# A nanobody against a Cytophagales SUKH superfamily protein

The target is a SUKH superfamily protein from Cytophagales, possibly a single domain of it. The binding site runs along a largely helical stretch at its C-terminal end and takes in a loop near its N-terminus.

Target sequence: MDKTWLEPWGVVSESQKAAIKNQLQAEITLYHPLFEEQLEPIGRSFASDDVLFLREGGKLAVVHLTWSGPGDDEYPLTEFFSTWSEFASKKMALDNLSY

Starting nanobody: QVQLVESGGGLVQAGGSLRLSCTASGRSTSSMNMAWFRQAPGKEREFLATVNFGNDKKYYMDSVKGRFTISRDKGKNTVYLQMDSLKPEDTAVYYCTANDKSRDNKLYWGQGTQVTVSS

In silico complex, binder last:
Amino acid sequence: MDKTWLEPWGVVSESQKAAIKNQLQAEITLYHPLFEEQLEPIGRSFASDDVLFLREGGKLAVVHLTWSGPGDDEYPLTEFFSTWSEFASKKMALDNLSY
Amino acid sequence: QVQLVESGGGLVQAGGSLRLSCTASGRSTSSMNMAWFRQAPGKEREFLATVNFGNDKKYYMDSVKGRFTISRDKGKNTVYLQMDSLKPEDTAVYYCTANDKSRDNKLYWGQGTQVTVSS
């Protein structure tokens, strides 16, 4: 099933993926809920530092990357979504209405 | 200031249709994104569809795609939601929203209109 993006959200370009993955690894510590998860960046906001990651089982997380050093159990701020529809309804649509 | 007034709600039999309207006043809608949400009793508010008034770009949630149609009338500053093939689970208060990103960047909400779909 194809996914449709609403501005400011769009697909992560291949040229951006390596930097995003490296930065995620730099920010995630053993205290963070995403520690040791296999994550693939699939979308990003061009109006913020938010990145949408695909998690195991089709689940999703939006991570607000700080582009700074290691975080803690709170940072980088993360929002979890069980499905694309939940992300689209609770995050993407509201960002579109507010960006 | 933008003020939003919804209308067109009511009681309808399953399989029937309703057309909701939402009229914006106070500012031009030419650069607004306008959207419909709904909230059923005991549930979280659910996004349904959005349209950009400037370029008519539309987006629908899968739960309503094919049954609901969002549209705009720039001359009347009005957004519509045509709801077809209604089901009892569509029963909810329907809310219109708008944001004018070129101006004050505030999200405005209407008061809501009740839609009730009986068996």
């Amino acid at each position: 099933m194809d996914k449709t993006w609403l501005e400011p959200w769009g697909v992560v370009s291949e040229s951006q993926k390596a930097a995003i993955k490296n930065q995620l690894q730099a920010e995630i510590t053993l205290y963070h809920p995403l520690f040791e998860e296999q994550l693939e960046p699939i979308g990003r906001s061009f109006a913020s530092d938010d990145v949408l990651f695909l998690r195991e089982g089709g689940k999703l997380a939006v991570v607000h990357l700080t582009w700074s050093g290691p975080g803690d159990d709170e940072y980088p701020l993360t929002e979890f979504f069980s499905t694309w529809s939940e992300f689209a309804s609770k995050k993407m649509a509201l960002d579109n209405l507010s960006y | 200031q933008v003020q939003l007034v919804e209308s067109g709600g009511g009681l309808v039999q399953a399989g029937g249709s309703l057309r909701l309207s939402c009229t914006a006043s106070g500012r031009s809608t030419s650069s607004m994104n306008m959207a419909w949400f709904r909230q059923a009793p005991g549930k979280e508010r659910e996004f349904l569809a959005t349209v950009n008034f400037g370029n008519d770009k539309k987006y629908y949630m899968d739960s309503v795609k094919g049954r609901f149609t969002i549209s705009r009338d720039k001359g009347k500053n009005t957004v519509y939601l045509q709801m077809d093939s209604l089901k009892p689970e569509d029963t909810a208060v329907y809310y219109c929203t708008a944001n004018d990103k070129s101006r004050d960047n505030k999200l405005y909400w209407g008061q809501g209109t009740q839609v009730t779909v009986s068996s």

All structures and binding effects described here are calculated, and only experiments could confirm them. Numbering is sequential along each chain rather than by an antibody scheme, and residues belong to the nanobody unless marked as the target's. Each round mutates the reference, the best design so far, and is judged against it.

## Around target Leu97 and the chain end

Round 1 combines Ala35→Val in CDR1 with Asn105→Leu in CDR3. Ala35 rests against target Leu97, while Asn105 hydrogen-bonds to the backbone of target Ser98. The pair is predicted to be deleterious and is dropped. No reliable binding pose emerges. Valine may crowd target Leu97, and a leucine side chain cannot hydrogen-bond, so either could be responsible.

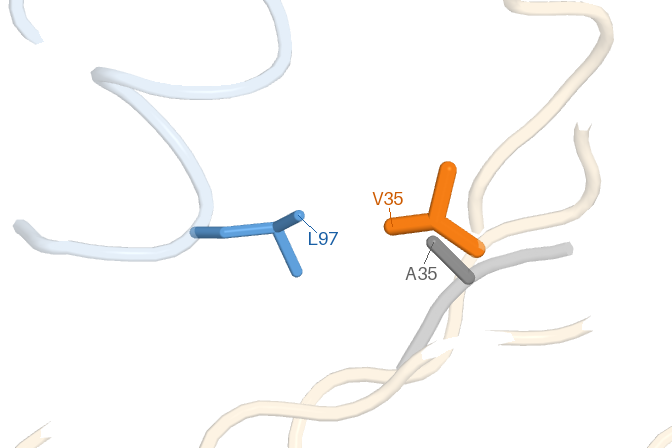
Ala35→Val beside target Leu97, with the old side chain in gray, the new one in orange and the target in blue. Only one of the repeated predictions is pictured each time, with dashes for its possible hydrogen bonds; the text goes by what most predictions agree on, which may be fewer bonds.

Round 2 makes Thr97→Leu and Leu107→Glu in CDR3. Thr97 only grazes target Leu97, whereas Leu107 lies against it. The result is predicted to be neutral, and the reference stands. The new leucine meets target Leu97, while Glu107 merely brushes target Leu94. Asn33 and Asn99 gain contacts as Phe37 and Thr50 lose theirs, so gains and losses plausibly cancel.

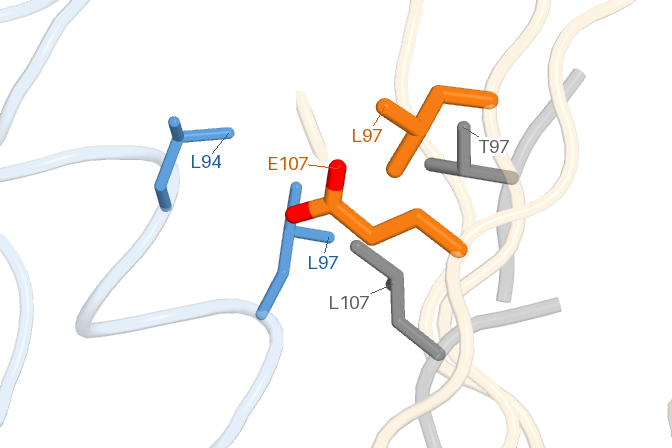
Thr97→Leu and Leu107→Glu with target Leu94 and Leu97.

Round 3 pairs Lys101→His with Leu107→Val. Lys101, in CDR3, lies along target Ser98 and Tyr99 and hydrogen-bonds to the latter's backbone, while Leu107 contacts target Leu97. Predicted affinity decreases, and neither mutation is kept. The binder cannot be placed with confidence, but both replacements are shorter and may fail to reach their partners.

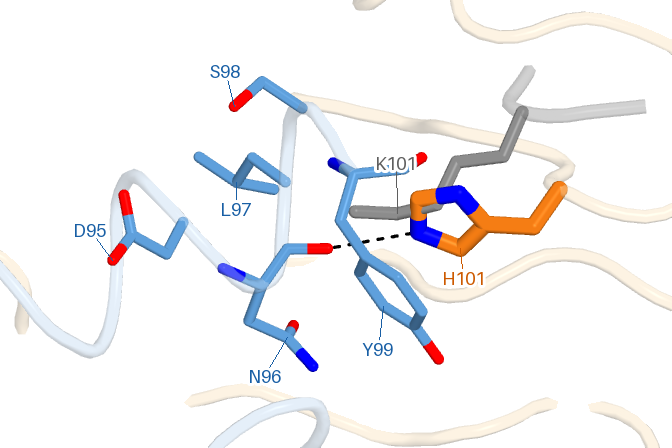
Lys101→His alongside target residues Asp95 through Tyr99.

## CDR1

Round 4 tests Ala35→Tyr alone, replacing the methyl group that touches target Leu97. The variant is predicted to bind worse and is set aside. It has no dependable pose. Taken with the valine in round 1, this suggests there is little spare room at position 35.

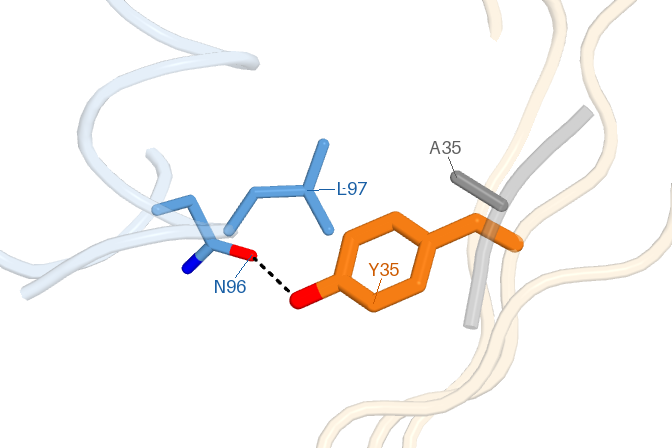
Ala35→Tyr near target Asn96 and Leu97.

Round 5 makes Thr29→Ser at a position with no persistent target contact. The mutation is predicted to be beneficial and enters the reference. Ser29 also stays clear of the target, and Lys101 no longer leans on target Ser98. The contacts do not explain the gain.

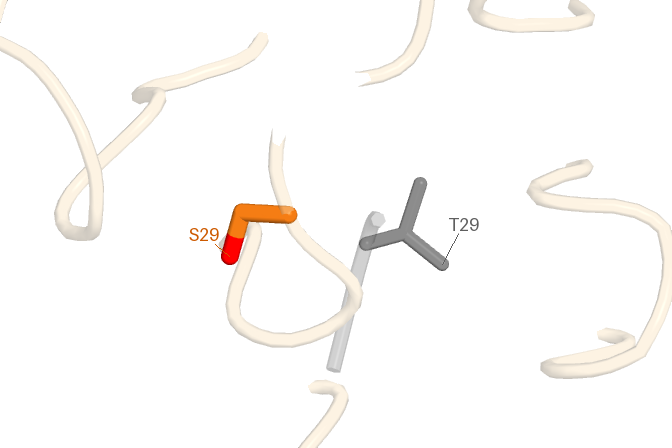
Thr29→Ser, with the old binder overlaid on the new pose and no target residue near enough to draw.

## Position 99 in CDR3

Round 6 introduces Asn99→Asp where the asparagine sits against target Leu97. Predicted affinity decreases sharply, so asparagine stays. No trustworthy pose is found. Since the two side chains are nearly identical in shape, the likely cost is a negative charge, poorly solvated beside a leucine and backbone carbonyls.

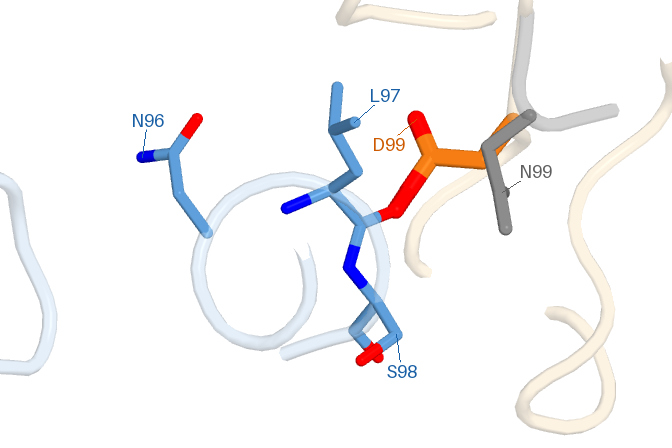
Asn99→Asp with target Asn96, Leu97 and Ser98.

Round 7 joins Lys57→Met in CDR2 to Asn99→His. Lys57 forms a salt bridge with target Glu7, and Asn99 touches target Leu97. The design is inferior by the score and is not retained. His99 hydrogen-bonds to the backbone of target Leu97 and contacts both it and target Ser98, but Met57 disengages. The lost salt bridge or the bulk of histidine may outweigh the added contacts.

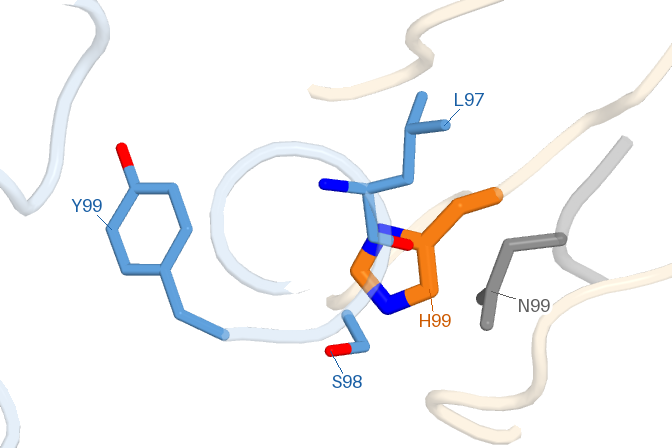
Asn99→His with target Leu97, Ser98 and Tyr99.

Round 8 makes Asn99→Ser and Arg103→Tyr. Asn99 adjoins target Leu97, while Arg103 has no lasting partner on the target. The pair is predicted to bind far better, and both mutations are carried forward. Ser99 keeps the contact with target Leu97 and hydrogen-bonds to its backbone, Tyr103 remains unengaged, and framework Phe47 picks up target Ala88. A smaller residue at 99 may let the surfaces settle together, although an indirect effect of Tyr103 cannot be excluded.

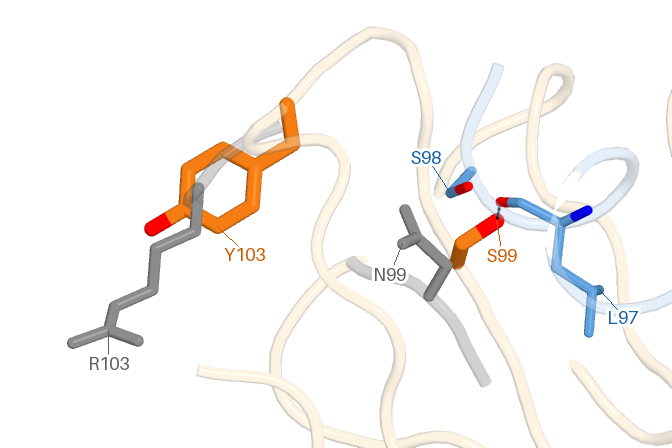
Asn99→Ser and Arg103→Tyr with target Leu97 and Ser98.

## The target's N-terminal loop and the binder's CDR3

Round 9 combines Tyr59→Met in CDR2 with Thr97→Ser. Tyr59 spreads over target Thr4, Trp5 and Leu6 and hydrogen-bonds to the backbone of target Thr4, while Thr97 skims target Leu97. The pair is expected to hurt greatly and is discarded. Met59 still reaches target Thr4 and Leu6 but loses the hydrogen bond and the tryptophan contact, and Ser97 stays marginal. Phe37 gains target Leu97, but Asn33 loses its bond to target Asn96 and Phe47 leaves target Ala88. Removing the broad tyrosine side chain is a plausible cause, though it is not isolated.

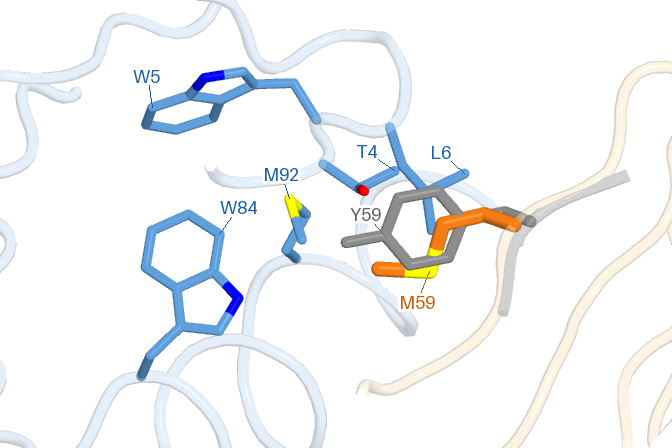
Tyr59→Met among target Thr4, Trp5, Leu6, Trp84 and Met92.

Round 10 makes Ser99→Val and Asp104→Gly. Ser99 touches target Leu97 and bonds to its backbone, whereas Asp104 has no stable contact. Predicted affinity increases, and this design becomes the reference. Val99 keeps the packing without the hydrogen bond. Asn33 moves its backbone bond from target Asn96 to target Leu97 and nestles against that residue, while Lys101 gives up a bond to target Asn96 and its packing against target Tyr99. A compact nonpolar group may suit the target leucine, or glycine may relax the loop.

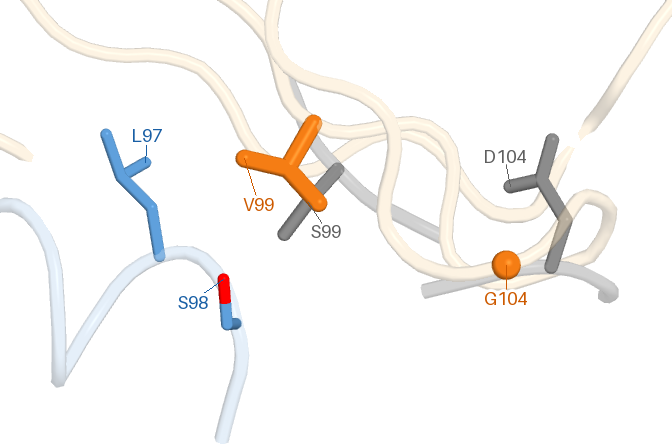
Ser99→Val and Asp104→Gly with target Leu97 and Ser98.

## The outer parts of CDR1 and CDR2

Round 11 applies Ser28→Thr and Ser30→Asp to CDR1 residues lacking regular target contact. The outcome is predicted to be neutral, and both serines stay. Leu107 gains a contact with target Leu94, but neither new residue engages the target, which probably explains the indifference.

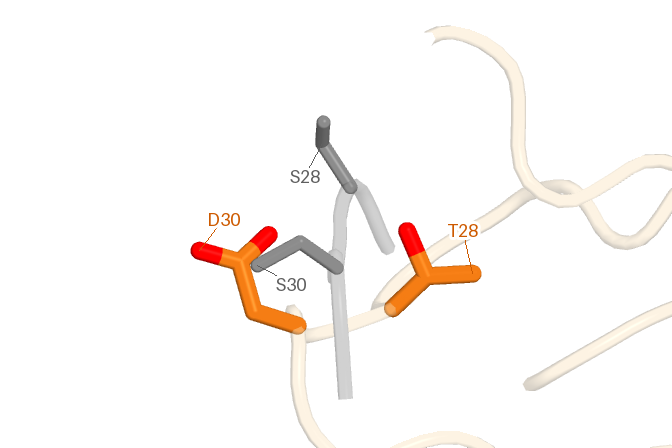
Ser28→Thr and Ser30→Asp, with no target residue close enough to show.

Round 12 tests Lys58→Thr at a CDR2 position that makes no sustained contact. Predicted affinity is essentially unchanged, as is the reference. Threonine finds no partner either, suggesting that the charge here matters little.

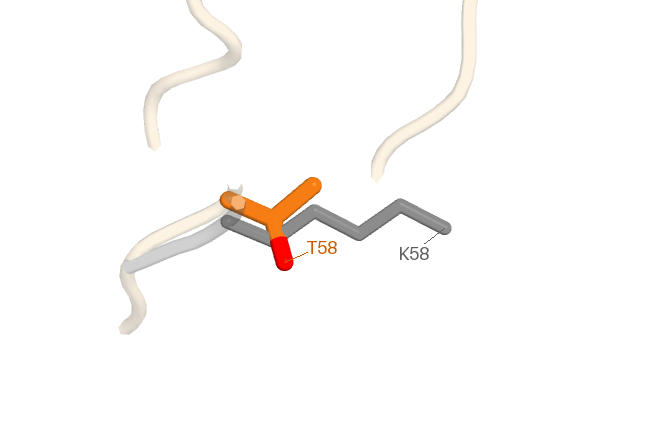
Lys58→Thr, with no target residue within drawing range.

## CDR2 and CDR3 at the two ends of the target chain

Round 13 pairs Lys101→Trp with Asn105→Gln. Lys101 hydrogen-bonds to the backbone of target Tyr99, and Asn105 to that of target Ser98, on which it also rests. The pair is predicted to be strongly deleterious and is dropped. Trp101 covers target Ser98 and Tyr99, and Gln105 scarcely reaches target Ser98. Both hydrogen bonds vanish, and the added packing apparently cannot replace them.

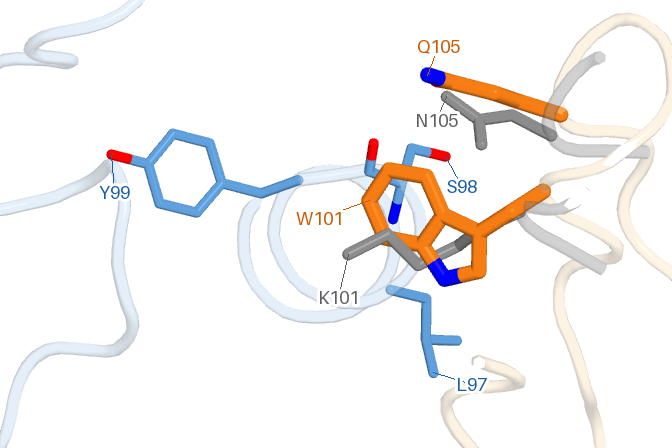
Lys101→Trp and Asn105→Gln with target Leu97, Ser98 and Tyr99.

Round 14 makes Tyr59→Phe and Thr97→Asp. In the current reference, Tyr59 contacts only target Leu6, and Thr97 lightly touches target Leu97. The variant is far inferior by the score and is not adopted. Phe59 meets target Thr4 and Leu6, and Asp97 remains peripheral, so the contacts offer little explanation. A carboxylate near the target leucine may be costly, or the tyrosine hydroxyl may matter.

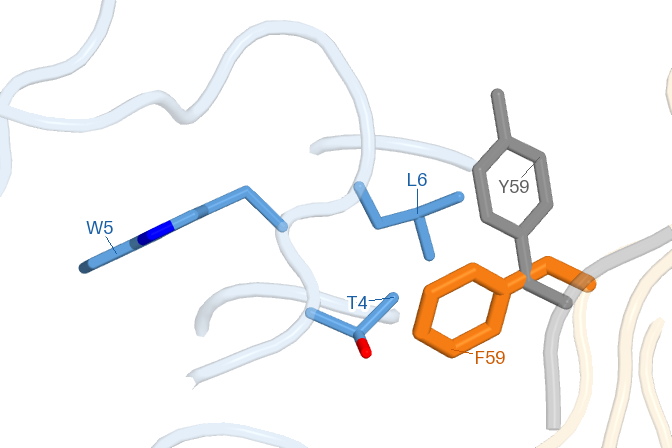
Tyr59→Phe with target Thr4, Trp5 and Leu6.

Round 15 combines Ser30→Asp in CDR1 with Gly54→Arg in CDR2, where neither original residue consistently meets the target. The pair is expected neither to help nor to hurt, and the reference holds. Asp30 stays out of contact and Arg54 just brushes target Tyr99, probably too lightly to count.

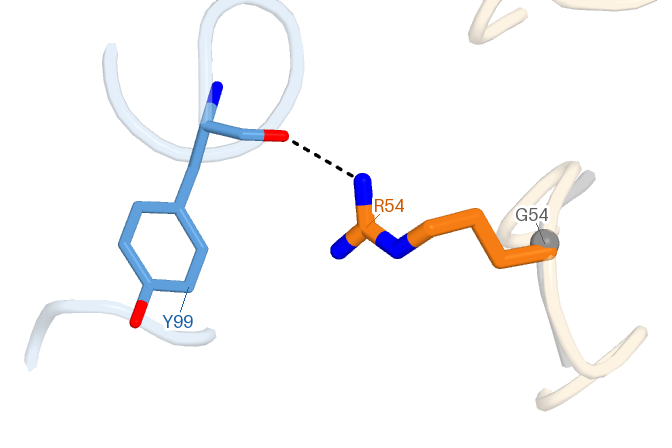
Gly54→Arg near target Tyr99.

Round 16 makes Val99→Leu and Asn105→Tyr. Val99 abuts target Leu97, while Asn105 touches target Ser98 and bonds to its backbone. The design is predicted to bind far worse and is set aside. Leu99 extends to target Ser98 as well, and Tyr105 contacts that serine without the hydrogen bond. The missing bond, the extra bulk or both may be responsible.

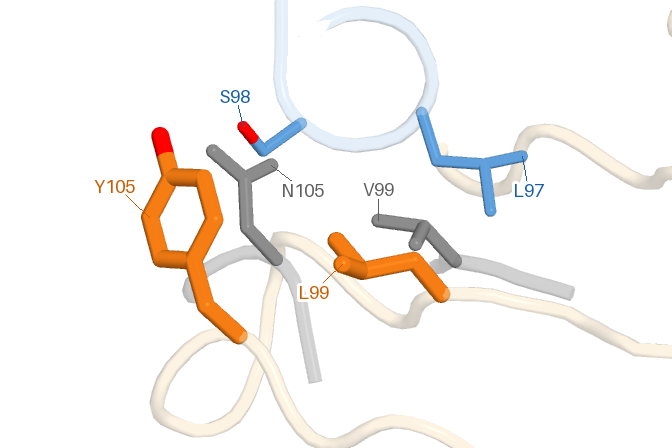
Val99→Leu and Asn105→Tyr with target Leu97 and Ser98.

## The interface as a whole

The best design is that of round 10, which carries Thr29→Ser, Asn99→Val, Arg103→Tyr and Asp104→Gly. It is predicted to bind far better than the starting nanobody, and its interface is modelled with confidence.

Final nanobody: QVQLVESGGGLVQAGGSLRLSCTASGRSSSSMNMAWFRQAPGKEREFLATVNFGNDKKYYMDSVKGRFTISRDKGKNTVYLQMDSLKPEDTAVYYCTAVDKSYGNKLYWGQGTQVTVSS

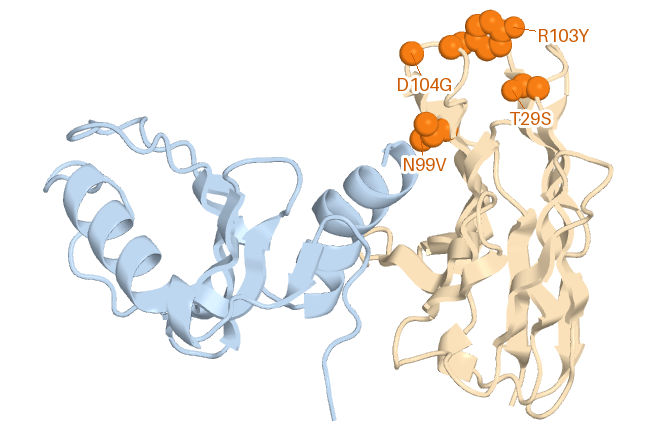
The final complex, with the target in pale blue, the binder in pale orange and the side chains that differ from the start as orange spheres.

The predictions favor a binder that surrounds target Leu97 with compact residues: Ala35, a small uncharged side chain such as valine or serine at 99, and Asn33 bonding to the target backbone. They also favor keeping Lys101 and Asn105 as hydrogen-bond partners for the backbone of target Tyr99 and Ser98, and Tyr59 against target Leu6.

Framework residues, untested by mutation, complete the modelled interface. Phe37, Phe47 and Met61 lay nonpolar side chains on the target's helical surface, and Glu44 pairs with target Lys90, although it also lies near the like charge of target Glu86.

The predictions disfavor larger residues at 35 and negative charge at 99. On the weaker evidence of paired mutations, they also argue against bulk at 99, aspartate at 97, replacing Tyr59, and trading the hydrogen bonds at 101 and 105 for more contact surface.